Designing a minibinder against a CinA family protein

The target is a CinA family protein from Corynebacterium variabile, possibly a single domain of it: VGGGAGEFGLVSRRRRELPDPVKQDLLGVAPGPVISREAVTAMVEGVCRLTGAEPAVAVSGSAGPHEQEGQPAGTVWIAVSVDHRVRSEKKHCDGEPEEVLVATEKRALEFLVEEMEREARQ

The starting binder has 66 residues: MSSYKNYIVIAFKITDNEIEYIFIRRLEDNERIEYDAIVPRESFKNREDARRIIIRIARRLIEELR

Predicted complex (target, then binder):
């Protein structure tokens, strides 16, 4: 009985491989500038198209410690898709690489919530 | 075949039977794929309700990252 579990999505935890086309699409983004609005937009659109998911958020960036693609360490791009509308932003995250990864994940989820709430007011 | 430095994808899929979420994290060449949350159909009335549940899940995940 699903109701007995009470907690969203915490009823069970599973590991699954994504279908090969999704992996190929995400991994097939050309070498070169992946810290960009265009790259992260393609990622979020790709996952939505290939899995049927909506909403979604994608992040591409550099955790450091070194610059990448001429961008300082901690530079990230985030794209969200809600109701098939994509918005993106560039963000700087301070700290060590592990701290950058955590901050990035947190901001990605915050951005997703903000966009979902914006669409709900419409 | 070039490595991407880091990327994260989080996506939610609302089906007739459940809400599923997909979490992908790539760190250097270490790729992690996870299919983690299942919210059964009995827990939401319609797509708008399912979206509110997704927001609640996202907020919980944000708190867990602290």
């Amino acid at each position: 009985v699903g109701g007995g579990a009470g907690e969203f999505g915490l009823v069970s935890r599973r590991r699954r491989e994504l279908p090969d086309p999704v992996k190929q699409d995400l991994l097939g983004v050309a070498p070169g500038p992946v810290i960009s609005r265009e790259a992260v937009t393609a990622m979020v659109e790709g996952v939505c198209r290939l899995t049927g998911a909506e909403p979604a958020v994608a992040v591409s960036g550099s955790a450091g410690p070194h610059e990448q693609e001429g961008q300082p360490a901690g530079t990230v791009w985030i794209a969200v898709s809600v109701d098939h509308r994509v918005r993106s932003e560039k963000k700087h995250c301070d700290g060590e690489p592990e701290e950058v990864l955590v901050a990035t994940e947190k901001r990605a989820l915050e951005f997703l919530v903000e966009e979902m709430e914006r669409e709900a007011r419409q | 075949m070039s490595s991407y430095k880091n990327y994260i994808v989080i996506a939610f899929k609302i089906t007739d039977n459940e809400i599923e979420y997909i979490f992908i994290r790539r760190l250097e060449d270490n790729e992690r794929i996870e299919y983690d949350a299942i919210v059964p159909r009995e827990s939401f009335k319609n797509r708008e309700d399912a979206r509110r549940i997704i927001i609640r899940i996202a907020r919980r995940l944000i708190e867990e990252l602290r």

The site has three parts. The binder's first strand pairs with a target strand running from E54 to G61, with side chains reaching toward the target helices on either side. The binder's helix lies against the target helix that bears L109, V113 and M116. Its third strand follows the target's N-terminal loop, around G9 to R14.

Every structure and every statement about binding here comes from computation rather than experiment. Each mutant is made from, and compared with, the best design so far. Substitutions are always in the binder, and target residues are labelled as such.

1. With F12L and P40H, predicted affinity decreases sharply, so the starting design stays. F12, on the first strand, rests against target P55 and L112. Leucine keeps the backbone hydrogen bonds but loses both side-chain contacts, and the binder moves. Position 40, on the third strand, makes no lasting contact as either residue. The smaller side chain at 12 probably underfills a hydrophobic spot, though removing the proline could also matter.

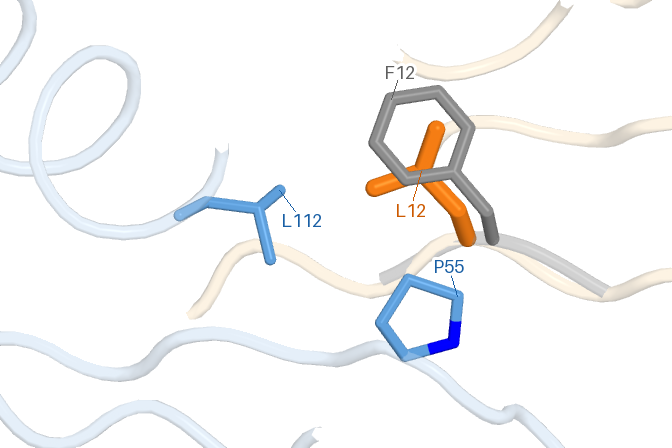
F12L near target P55 and L112, with the old side chain in gray, the new one in orange and target residues in blue. Each close-up shows one of several predicted models, with close polar atoms joined by dashes; the discussion ignores those that don't recur across predictions.

2. The first-strand pair I8A and V9H is computed to be unfavorable and is dropped. Alanine keeps the backbone pairing with target V59 but gives up isoleucine's packing against V59 and E105. H9 reaches farther than valine, adding target L27 and M43 to V47 and A58. The lost packing, or a polar ring among nonpolar neighbors, could explain the result.

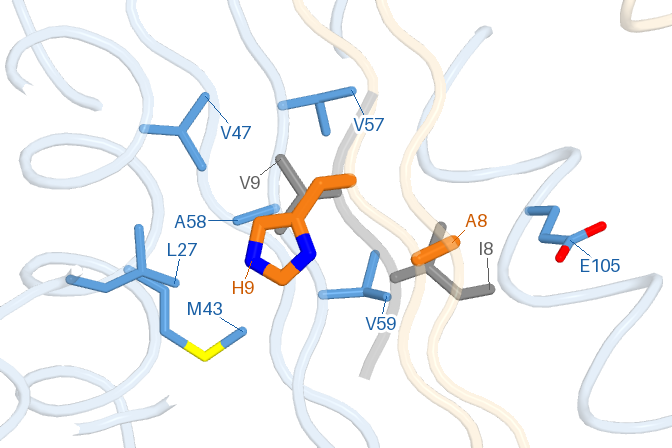
I8A and V9H among target L27, M43, V47, A58, V59 and E105.

3. Y21F with S43Y is predicted to strengthen binding, and this mutant becomes the best design so far. Neither original residue holds a lasting contact. Now F21, on the second strand, meets target L10, while Y43, in a loop, lies against target F8 and G9. The binder resettles, with A37 also reaching target L10 and D36 pairing backbones with target R13. Both rings plausibly give the target's N-terminal loop a nonpolar surface to rest on, but their contributions cannot be separated.

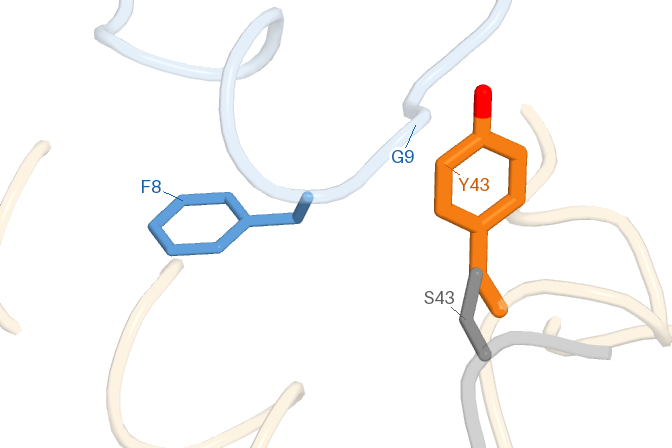
S43Y beside target F8 and G9.

4. Predicted affinity is essentially unchanged by K13R and I54V, which are not kept. At the end of the first strand, arginine still touches target G52 and A53 but lacks lysine's hydrogen bond to the backbone of target T51. In the helix, the shorter V54 keeps target M116 and loses P55. These contacts appear dispensable.

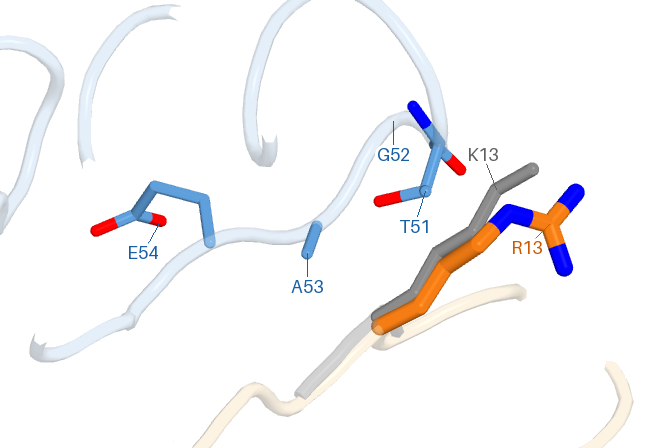
K13R near target T51, G52, A53 and E54.

5. The mutant carrying V9Y and I22R is superior by the score and takes over as the best design so far. V9 at this stage touches only target V47, whereas tyrosine spans L27, M43, V47 and A58, a nonpolar patch well suited to an aromatic ring. Binder F12 also regains target L112, a contact lost in mutant 3. Position 22, on the second strand, has no persistent partner before or after, so Y9 is the likelier cause.

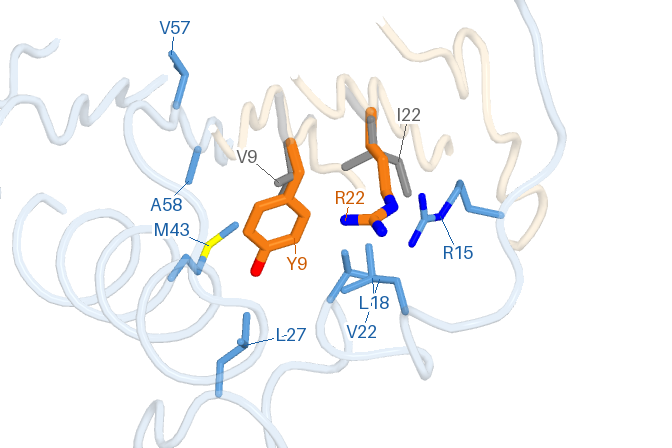
V9Y and I22R, with target residues including L18, L27, M43 and A58.

6. V39L and I57M together are predicted to weaken binding and are discarded. On the third strand, V39 sits against target G9 and L10; leucine trades these for F8. In the helix, position 57 touches target F8 either way. The binder repositions, gaining salt bridges elsewhere but losing the contact between its L27 and target L101. Compact, β-branched valine may fit the loop better, although the methionine could share responsibility.

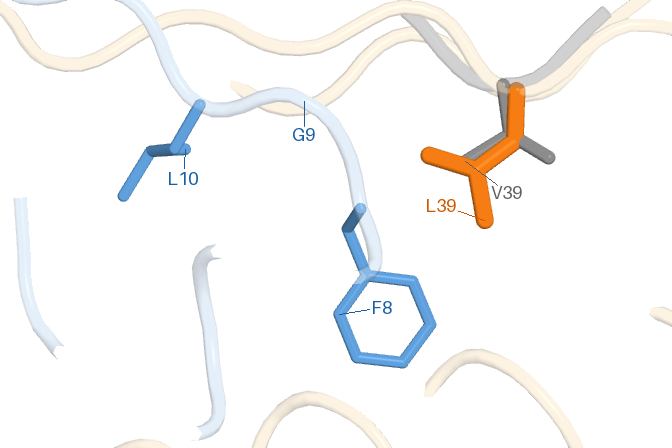
V39L beside target F8, G9 and L10.

7. N6F with R32I is computed to be neutral and is not adopted. N6, on the first strand, only grazes the target. Phenylalanine hydrogen-bonds through its backbone to target G61 and nestles among S62, A63, V76, V100, L101 and T104. On the third strand, I32 picks up target K23, where arginine had no regular partner. However, the binder slides and its Y4 leaves target Q24 and V34, which may cancel the gains.

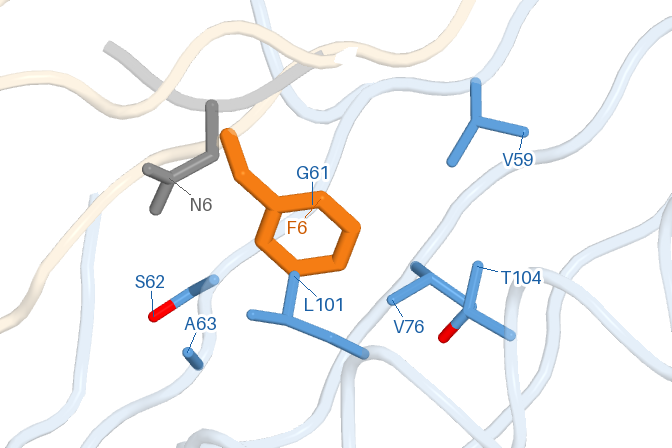
N6F near target G61, S62, A63, V76, L101 and T104.

8. Pairing N6F with D36E leaves the score about level, and neither is retained. F6 occupies the same pocket, and binder Y4 again loses target Q24 and V34. On the third strand, E36 forms salt bridges with target R13 and R16 but forfeits the backbone hydrogen bond that D36 makes to R13. One kind of polar contact seems simply to replace another.

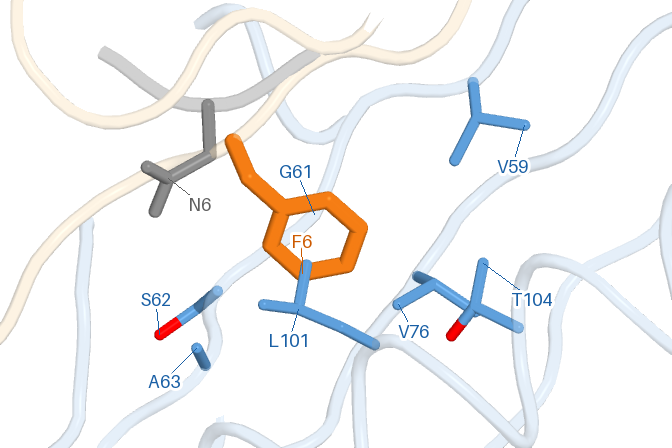
N6F, from the mutant with D36E, near target G61, V76, L101 and T104.

9. Combining N6F with I57V has no appreciable effect on predicted affinity, so the best design so far stands. V57 preserves the helix's contact with target F8. F6 makes the same contacts, and Y4 gives up the same partners, as the binder adjusts. Across three different pairings, filling this pocket brings no net predicted benefit, perhaps because it displaces the binder's N-terminus.

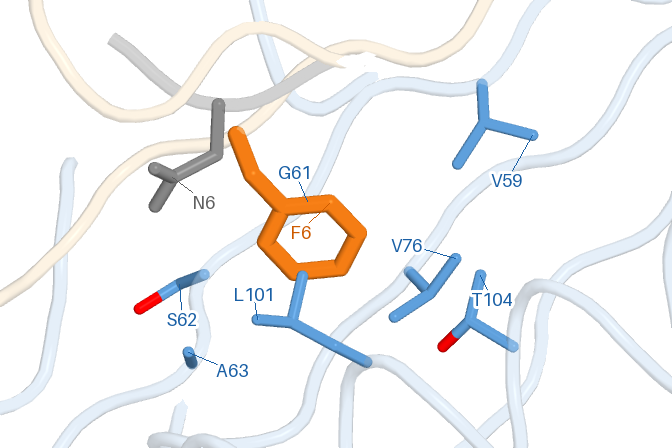
N6F, from the mutant with I57V, near target G61, V76, L101 and T104.

10. R22Q and R51H are neither superior nor inferior by the score, and are set aside. Q22 merely brushes target R13 and P19. In the helix, R51 forms a salt bridge with target D83 and hydrogen-bonds to the backbone of M116; histidine keeps only the packing against M116. A new salt bridge from binder R47 to target E54 may compensate. Arginine at 22 appears unnecessary, which supports the reading of mutant 5.

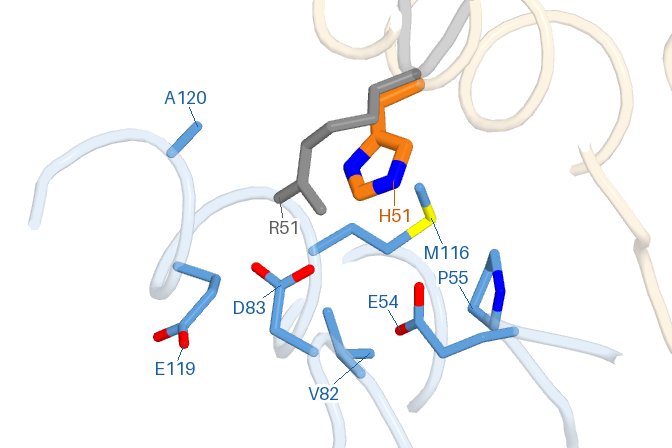
R51H near target E54, D83 and M116.

11. With R56I and L65F, predicted affinity holds steady, and the pair is not carried forward. Helix position 56 leans on target F8 as either residue. Near the binder's C-terminus, F65 adds target L109 to leucine's contacts with E105 and K106, while binder I55 loses target V113. The extra bulk seems to redistribute the packing without improving it.

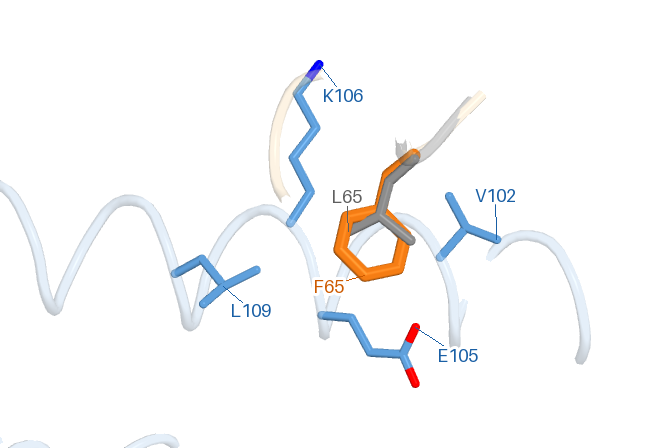
L65F against target E105, K106 and L109.

12. I8H with E20D is inferior by the score and is dropped. H8 keeps target V59 and E105, adds L101 and even hydrogen-bonds to E105. Position 20, on the second strand, stays clear of the target. Meanwhile binder F12 loses target L112, and Y4 loses target Q24 and V34. Together with mutant 2, this suggests that position 8 prefers a sizeable aliphatic, strand-favoring side chain, though neither mutant changes it alone.

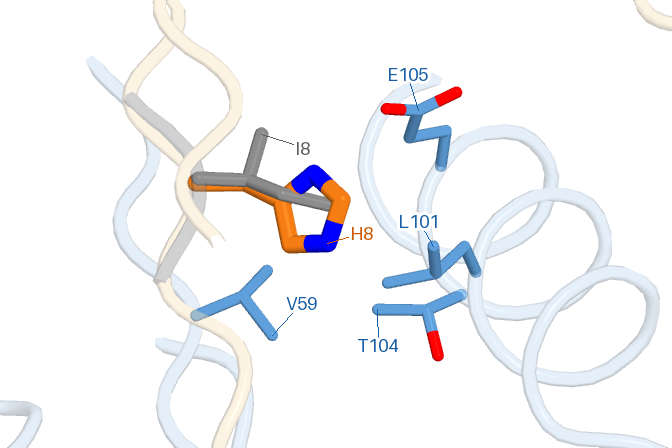
I8H among target V59, L101, T104 and E105.

13. Y9F and R60K leave predicted binding much as it is, and are not taken up. F9 covers the same target residues as tyrosine, namely L27, M43, V47 and A58, suggesting that the ring matters more than the hydroxyl. In the helix, K60 maintains arginine's salt bridge to target E7 and also lies against F8, so either positive residue appears to serve.

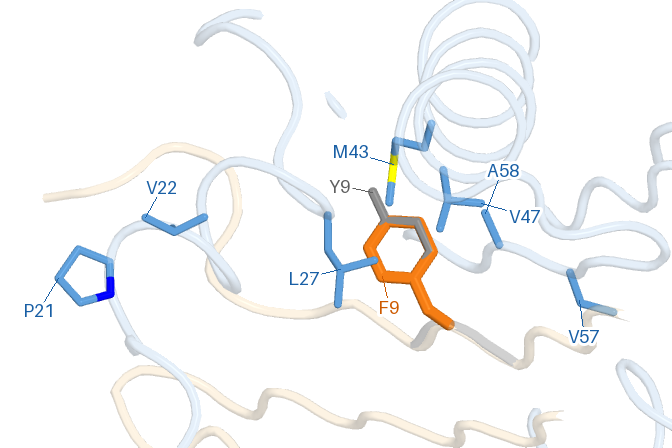
Y9F among target L27, M43, V47 and A58.

14. The computed effect of A37L with R56Q is negligible, so neither stays. On the third strand, leucine adds target S12 to alanine's contact with L10. Q56 still touches target F8, as arginine and isoleucine do. Position 37 seems to have room to spare, and position 56 appears to tolerate charged, polar and nonpolar side chains.

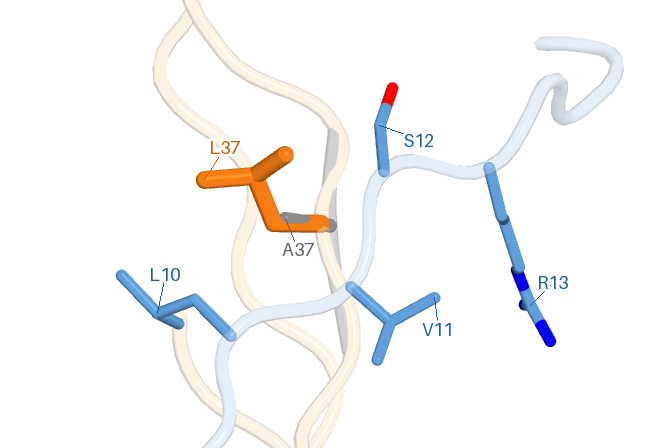
A37L beside target L10, V11, S12 and R13.

15. For R51F with E64Y, predicted affinity neither increases nor decreases appreciably, and the best design so far remains. F51 exchanges arginine's polar contacts for packing against target V82, while keeping M116. At the end of the helix, position 64 only skims target V1 as either residue. As in mutant 10, the salt bridge to target D83 looks replaceable, and every residue tried at 51 touches M116.

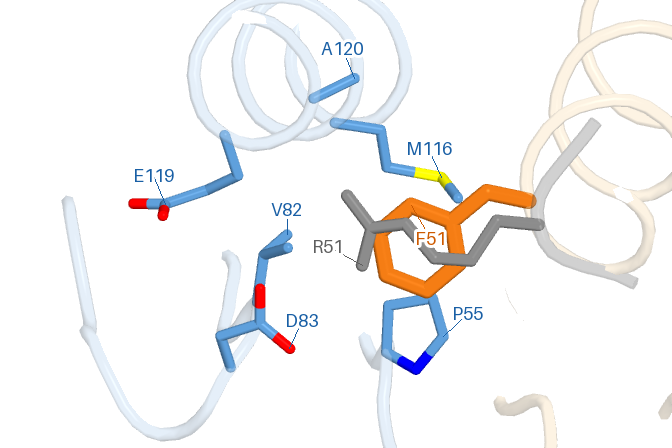
R51F near target V82, D83 and M116.

16. Y4F and Y35I are computed to be unfavorable and are not kept. Y4, in the binder's N-terminal loop, contacts target Q24, V34 and M43, whereas phenylalanine touches G61 instead. On the third strand, position 35 switches from target V1 to L10. The binder reorients, its Y7 and Y9 both lose target M43, and its R26 comes close to the like-charged target K23. Uncovering M43 may be the main cost, but either substitution could drive the movement.

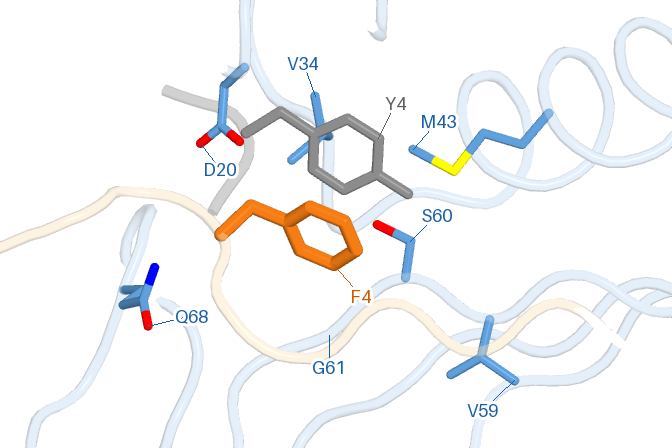
Y4F near target V34, M43 and G61.

The best design overall is mutant 5, which carries V9Y, Y21F, I22R and S43Y. It is far superior to the start by the score, and its interface is predicted with confidence.

Its sequence is: MSSYKNYIYIAFKITDNEIEFRFIRRLEDNERIEYDAIVPREYFKNREDARRIIIRIARRLIEELR

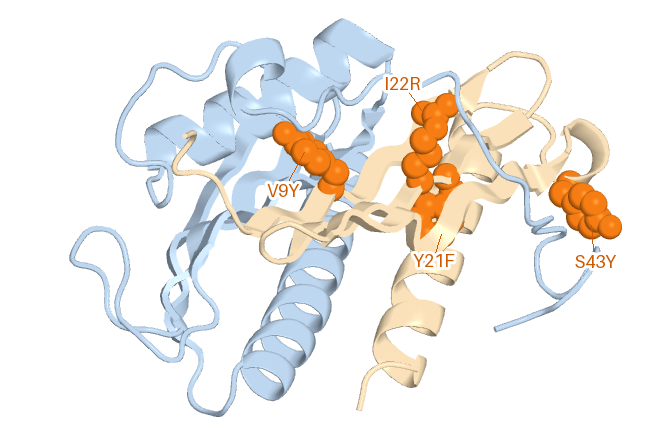
The whole final complex, with the target in pale blue, the binder in pale orange and the side chains that differ from the start as orange spheres.

For this target, the predictions favor a binder strand whose positions 8, 10 and 12 pair backbones with target V59, V57, P55 and E54. Its side chains should be substantial and largely nonpolar: isoleucine at 8, tyrosine or phenylalanine at 9 to cover target L27, M43 and V47, and phenylalanine at 12 against target P55 and L112. They also favor aromatic rings at 21 and 43, with valine at 39, to hold target F8, G9 and L10. Binder I55, L61 and I62 cover the target helix in the final model, though they are never varied. Positions 22, 51 and 56 appear tolerant, and 60 accepts arginine or lysine opposite target E7.

Since substitutions always come in pairs, the cautions are inferences. The predictions argue against shrinking 8 or 12, placing histidine at 8, enlarging 39, or replacing the tyrosines at 4 and 35 together. Additional contacts, such as those of phenylalanine at 6, bring no predicted gain when established ones are lost in exchange.